The target is a bacterial 2Fe-2S ferredoxin-type domain-containing protein.

Target sequence: MISIFFIGPDEGERRVDAPVGLSVMEAAKAAGVRGVVAECGGSLSCATCHVYVDPACLHAMPPMSADEDAMLDAVASERRETSRLSCQLLVSENLDQVRFQLPETQT

Starting minibinder sequence: SVRERVRARLMEVRDFMRRNGVVVSRRLERYIENIIEHAEEAERALRVLVRYIREGRISAENAKLTILQAQRKIERDQ

A model of the two together, with the target as the first chain:
């Protein structure tokens, strides 16, 4: 189990204890983090799991697939260099202490 | 053209939603038309969406969510 952090526009920083093997999206949803709506269970087409990765933590991110890159064009909030779809980020030991900023809206 | 390709993909998504019991309301129809008007921004995502539909990798409800997201982006950019 690792700790990851979500910084919301409304709530400040929230620590989530995440089991290895879940996606970041699943961990946030299970913890009740506001601003993560995704119901897609790992489907890229949902696009409701958008997060911004803290620039200091980008080195820990897995490569972005061409499909994720394409779907980030459809996220409701501004796409940034730090944008990822959290359903594509698997909780693993190398993600311990990673910080995510939640966009203003997913829908 | 980009617009023609995006329109064709959105018609395929709409048909998929209808075949699978998702109501395509007048509001959702308006969203589809608006996305066509902003075709360049939507083209890449719709290409992925249509491929996933054809491969059986997405539900009709999740296809609807992608349409809603694209419309929301257009509203925020205006």
């Amino acid at each position: 189990m690792i700790s990851i952090f979500f910084i919301g526009p409304d709530e400040g920083e929230r620590r989530v204890d995440a089991p290895v093997g879940l996606s970041v999206m699943e961990a946030a949803k299970a913890a009740g983090v506001r601003g993560v709506v995704a119901e897609c269970g790992g489907s890229l087409s949902c696009a409701t799991c958008h997060v911004y990765v803290d620039p200091a933590c980008l080195h820990a991110m897995p490569p972005m697939s061409a499909d994720e890159d394409a779907m980030l064009d459809a996220v409701a909030s501004e796409r940034r260099e730090t944008s990822r779809l959290s359903c594509q980020l698997l909780v693993s030991e190398n993600l311990d202490q990673v910080r995510f900023q939640l966009p203003e809206t997913q829908t | 053209s980009v617009r023609e390709r995006v329109r064709a993909r959105l018609m395929e998504v709409r048909d998929f939603m209808r075949r699978n019991g998702v109501v395509v309301s007048r509001r959702l129809e308006r969203y589809i038309e608006n996305i066509i008007e902003h075709a360049e921004e939507a083209e890449r995502a719709l290409r992925v969406l249509v491929r996933y539909i054809r491969e059986g990798r997405i539900s009709a409800e999740n296809a609807k969510l992608t349409i809603l997201q694209a419309q929301r982006k257009i509203e925020r950019d205006q």

All structures and outcomes described here come from computation, and none from measurement.

Trial 1 makes Q69K in the starting design, our first template, and the variant is predicted to be affinity-lowering. Binder Q69, on helix 4, rests against target A47 and T48 and hydrogen-bonds to the backbone of target Q106. The lysine variant cannot be placed reliably, suggesting that this site tolerates a long, charged side chain poorly.

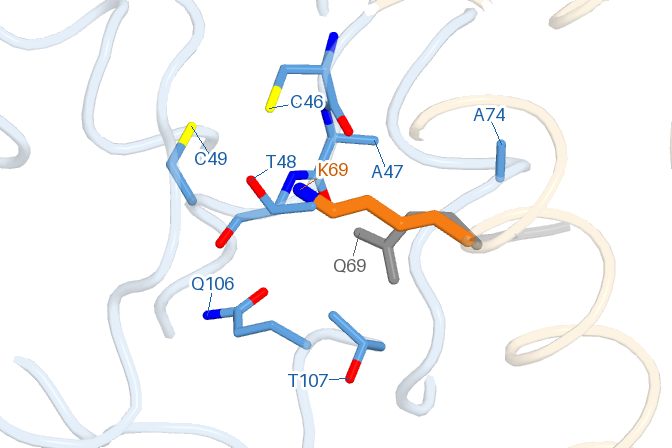
Q69K overlaid on the template's pose near target A47, T48 and Q106, with the old side chain gray, the new one orange and target residues blue. Throughout, dashed lines are the polar contacts of just the one model drawn; the text counts only contacts that most of the models share.

Trial 2 tests R44P+I58M, and the model reports impaired binding. Binder R44 forms salt bridges with target D69 and D73, while binder I58 touches target S45. No dependable complex emerges. Proline would remove those bridges and could distort helix 3, though I58M may also contribute.

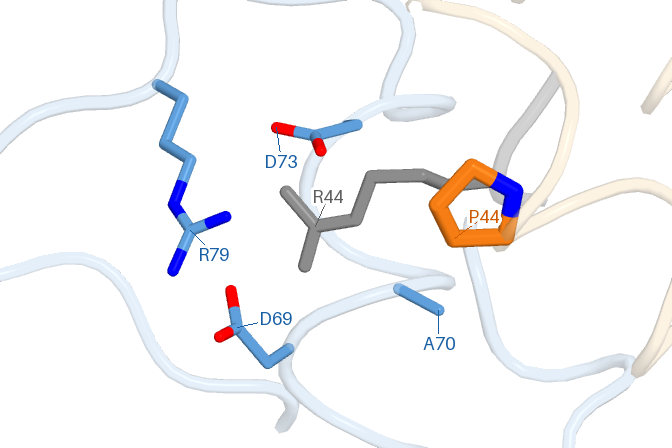
R44P beside target D69, A70, D73 and R79.

In trial 3, Y52F+Q69A pushes predicted binding sharply upward. Binder F52 gives up tyrosine's hydrogen bond to target D67, keeps its packing against target L44 and D67, and adds target M71. Binder A69 only grazes its surroundings. Binder N62 gains contacts with target E39 and C46, while binder T66 loses its hydrogen bond to target S45. Smaller, less polar side chains may let the binder settle better, but neither mutation can take sole credit. The variant becomes the template.

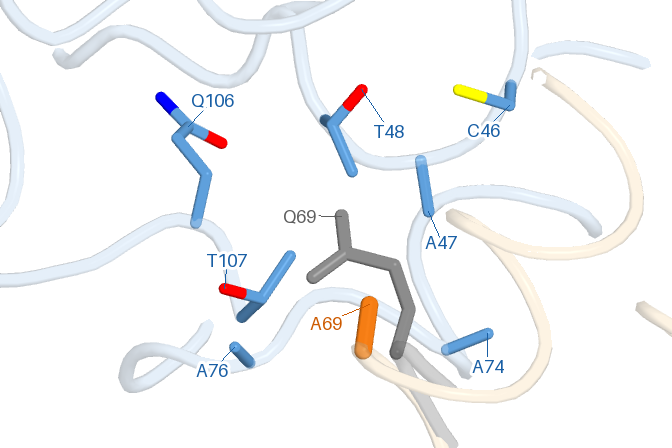
Q69A among target A47, T48, A74, A76 and Q106.

Engineered into the template in trial 4, L68E+A69D greatly loosens predicted binding. Binder L68 normally leans on target T107, and the variant has no trustworthy pose. Two new carboxylates are probably costly to bury against an already acidic target.

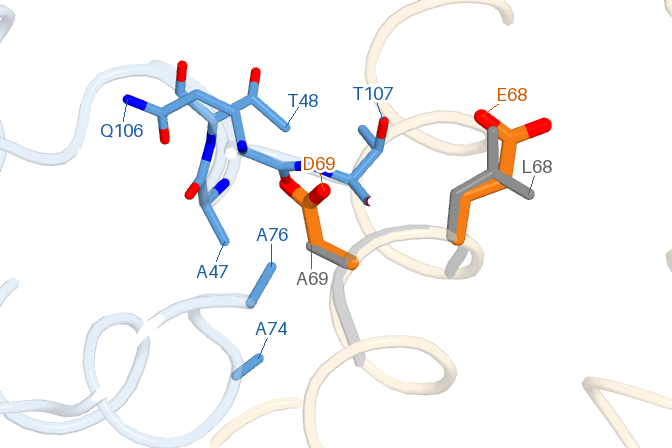
L68E+A69D overlaid on the template's pose near target A47, A74, Q106 and T107.

Trial 5's variant, L65H+A69S, is predicted to be strongly affinity-lowering. Binder position 65 trades target V37 for E39, and binder S69 hydrogen-bonds to the backbone of target A74 and A76. Packing between binder N62 and target C46 shifts to target C40, and binder L68 leaves target T107. The new polar contacts apparently fail to repay the lost nonpolar ones.

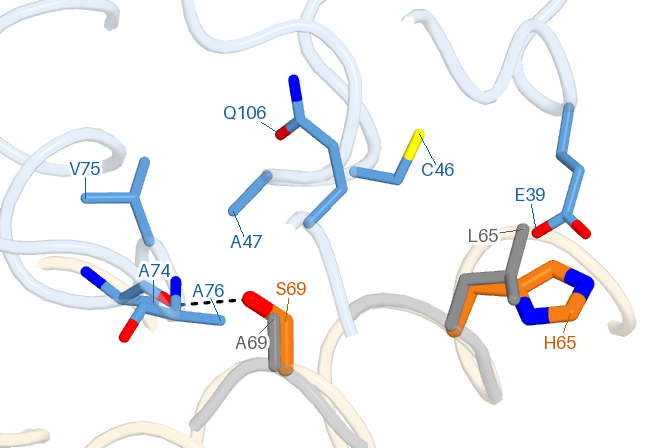
L65H+A69S with target E39, C46, A74 and A76.

For F52Y+L65V in trial 6, the model reports severely impaired binding. In the template, binder F52 meets target L44, D67 and M71, and binder L65 meets target V37. The variant's placement is uncertain, so the restored hydroxyl, the shorter valine or both could be responsible.

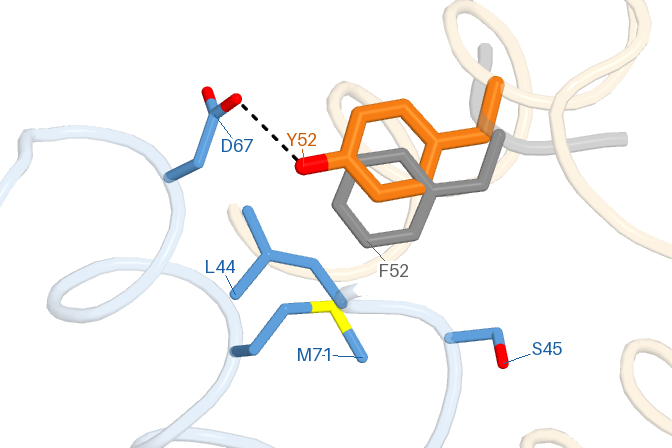
F52Y near target L44, S45, D67 and M71.

In trial 7, A70M pushes predicted binding upward. Binder A70, on helix 4, meets target A74 through a hydrogen bond between backbones, whereas methionine packs against that residue. Its long, flexible side chain plausibly covers nonpolar surface that alanine cannot reach. A70M joins the template.

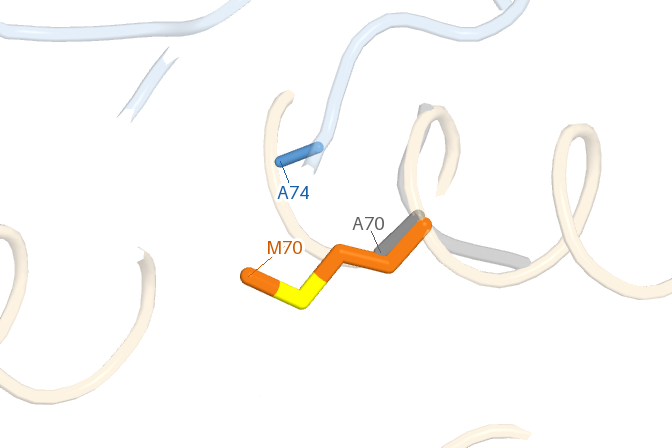
A70M next to target A74.

Introduced in trial 8, R44Y+A69L is expected to loosen binding greatly. Tyrosine cannot reproduce binder R44's salt bridges to target D69 and D73, and leucine may crowd the space binder A69 occupies near target A47 and A74. Without a reliable pose, both explanations remain inferences.

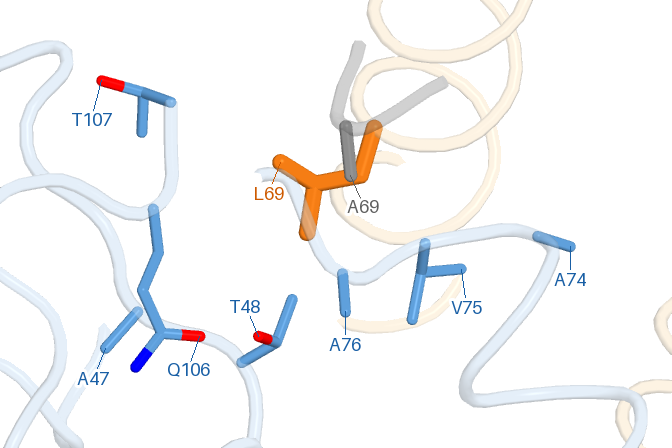
A69L among target A47, T48, A74, V75 and Q106.

Trial 9's variant, R57A+N62W, is classed by the model as strongly affinity-lowering. The binder's loop residue R57 brushes target S43, L44 and S45, while alanine makes no lasting contact. Binder W62 keeps the backbone hydrogen bond to target E39 and packs against target E39 and C46. These modest changes do not explain so large a drop.

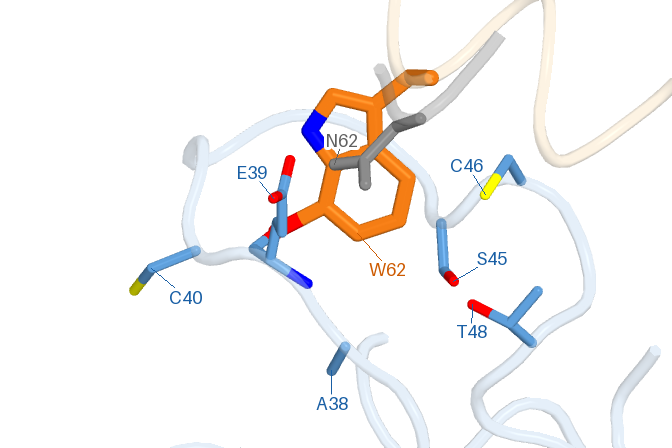
N62W near target E39, C40, S45 and C46.

Trial 10 tests E41K+M70Y, and the model output is impaired binding. Binder position 41 only skims target D73 with either charge, and binder Y70 lies against target A74 as methionine does. The contacts offer no clear cause.

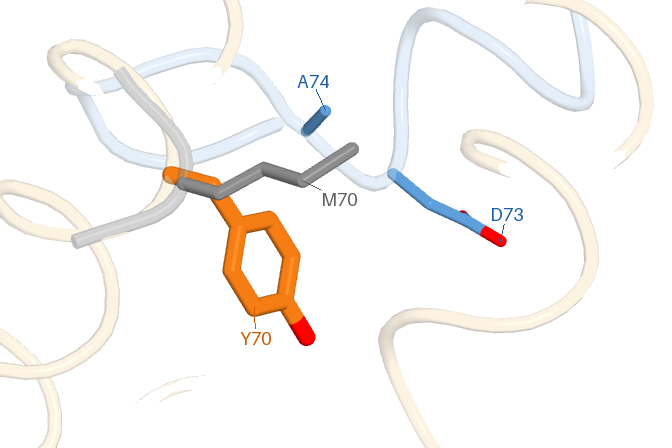
M70Y beside target D73 and A74.

In trial 11, A45K drives predicted binding steeply downward. Binder A45, on helix 3, sits against target M71 and A74, and the lysine variant yields no convincing complex. This single mutation suggests a snug, nonpolar site with little room for a long, charged side chain.

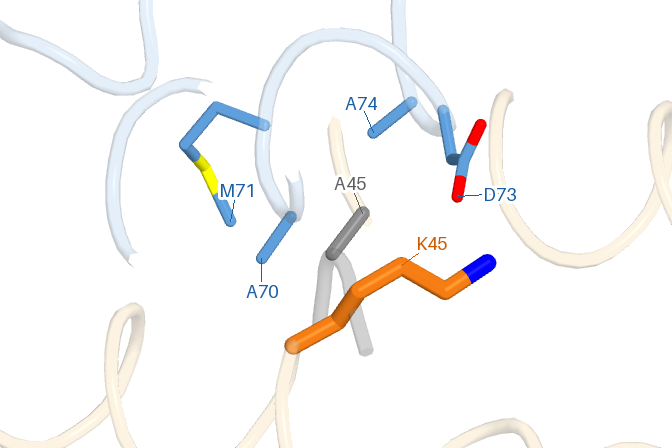
A45K facing target A70, M71, D73 and A74.

Built into the template in trial 12, F52I+R76L greatly weakens modelled binding. Binder F52 touches target L44 and S45 in this template, and isoleucine retains only the former. Binder R76 hydrogen-bonds to the backbone of target A76 and touches target S77, whereas leucine simply packs against target A76. Binder R44 also loses its backbone hydrogen bond to target D69, and binder K73 leaves target D73. The cost may be spread over several sites.

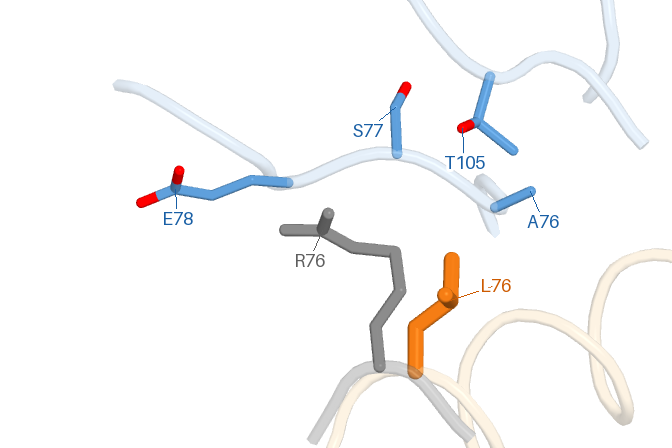
R76L near target A76, S77, E78 and T105.

Trial 13's variant, L49W+I58Y, is predicted to be strongly affinity-lowering. Binder W49 presses on target M71, which leucine hardly reaches, and binder position 58 moves from target S45 to C46. Binder R44 loses its hydrogen bond to the backbone of target D69, so the added bulk may nudge helix 3 out of place.

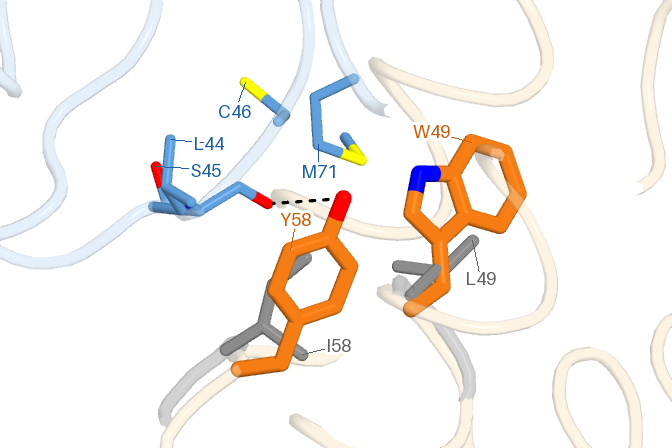
L49W+I58Y with target L44, S45, C46 and M71.

For L49I+R51T in trial 14, the model reports much poorer binding. Binder I49 gains packing against target M71, but threonine abandons binder R51's salt bridge to target D67. Binder N62 loses its hydrogen bond to target E39, and binder L68 its contact with target T107. The missing charge pair is a plausible cause, though it is not tested alone.

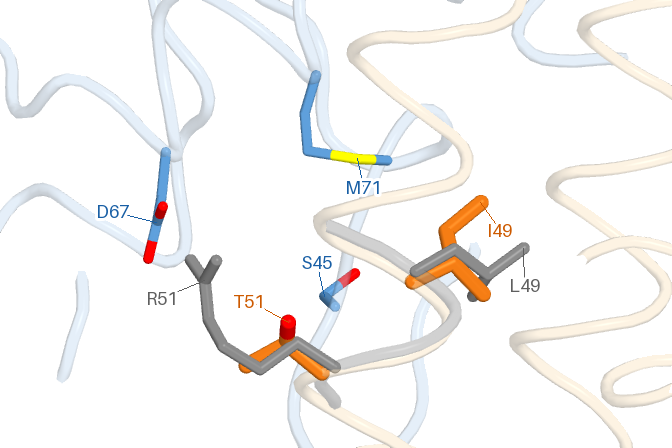
L49I+R51T near target S45, D67 and M71.

In trial 15, R44F+L49W sends predicted binding far downward. Phenylalanine removes the binder charge that pairs with target D69 and D73, while tryptophan adds bulk near target M71. The model settles on no credible arrangement, and either mutation could be to blame.

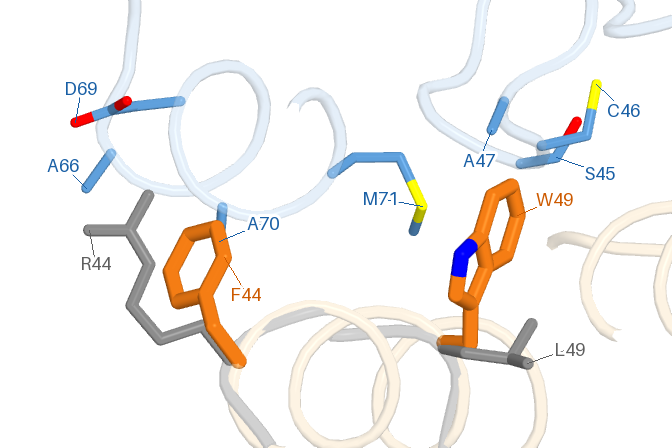
R44F+L49W overlaid on the template's pose near target S45, D69, A70 and M71.

Added to the template in trial 16, R57N+M70V greatly loosens computed binding. Binder N57 just grazes target G42 instead of target S43 through S45. Binder V70 scarcely reaches target A74, and binder R44 loses its backbone hydrogen bond to target D69. Valine's short reach and weaker helix preference may both matter, alongside the loop change.

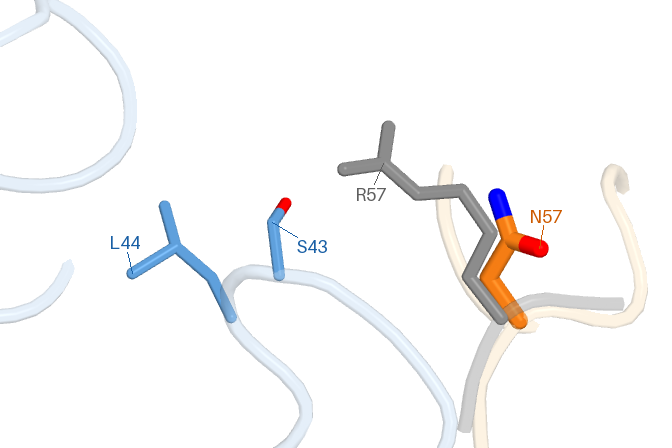
R57N beside target S43 and L44.

Trial 17's variant, A42F+N62S, is predicted to be affinity-enhancing. Binder A42 has no consistent partner, but phenylalanine reaches from helix 3 to target A74. Binder S62 hydrogen-bonds to target E39, replacing asparagine's bond to that residue's backbone and its packing against target C46. The gains seem to outweigh binder F52 leaving target L44 and binder K73 leaving target D73, although each mutation's share is unknown. Both are carried forward.

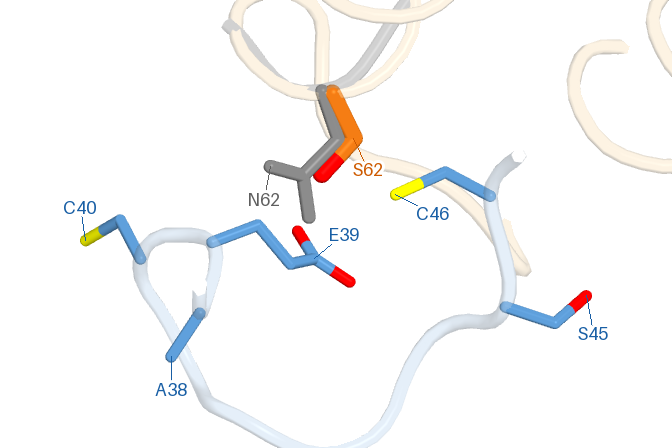
N62S near target A38, E39, C40 and C46.

The best design overall carries A42F+Y52F+N62S+Q69A+A70M. Its interface is modelled with confidence, and it is predicted to bind far better than the starting design.

Final sequence: SVRERVRARLMEVRDFMRRNGVVVSRRLERYIENIIEHAEEFERALRVLVRFIREGRISAESAKLTILAMQRKIERDQ

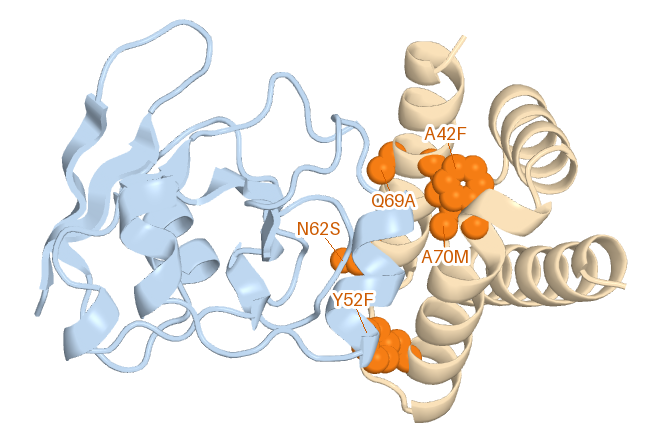
The final complex, with the target pale blue, the binder pale orange and side chains that differ from the start as orange spheres.

The predictions favor a binder that meets this target's acidic residues with positive charge and its nonpolar patches with closely fitted side chains. On binder helix 3, R44 pairs with target D69 and D73, and R51 with target D67. Binder A45 and V48 cover target M71, while binder F52 lies against target D67. Target A74 takes hydrophobic packing from binder F42 and from M70 on helix 4, whose predicted benefit is shown by a single mutation.

Elsewhere, the favored design uses small hydrogen-bond donors, binder S59 and S62, for target E39, and keeps leucine at binder position 65 and alanine at 69. Binder L68 and R72 hold the target's terminal T107, and binder R76 forms a salt bridge with target E104.

The predictions disfavor lysine at binder positions 45 and 69 most directly. Paired mutations also argue, less conclusively, against replacing binder R44, R51 or R76, putting larger or polar residues at 69, and adding bulky aromatics at 49, 58 or 62. An extra contact is no guarantee of better predicted binding, especially when established ones are lost to make it.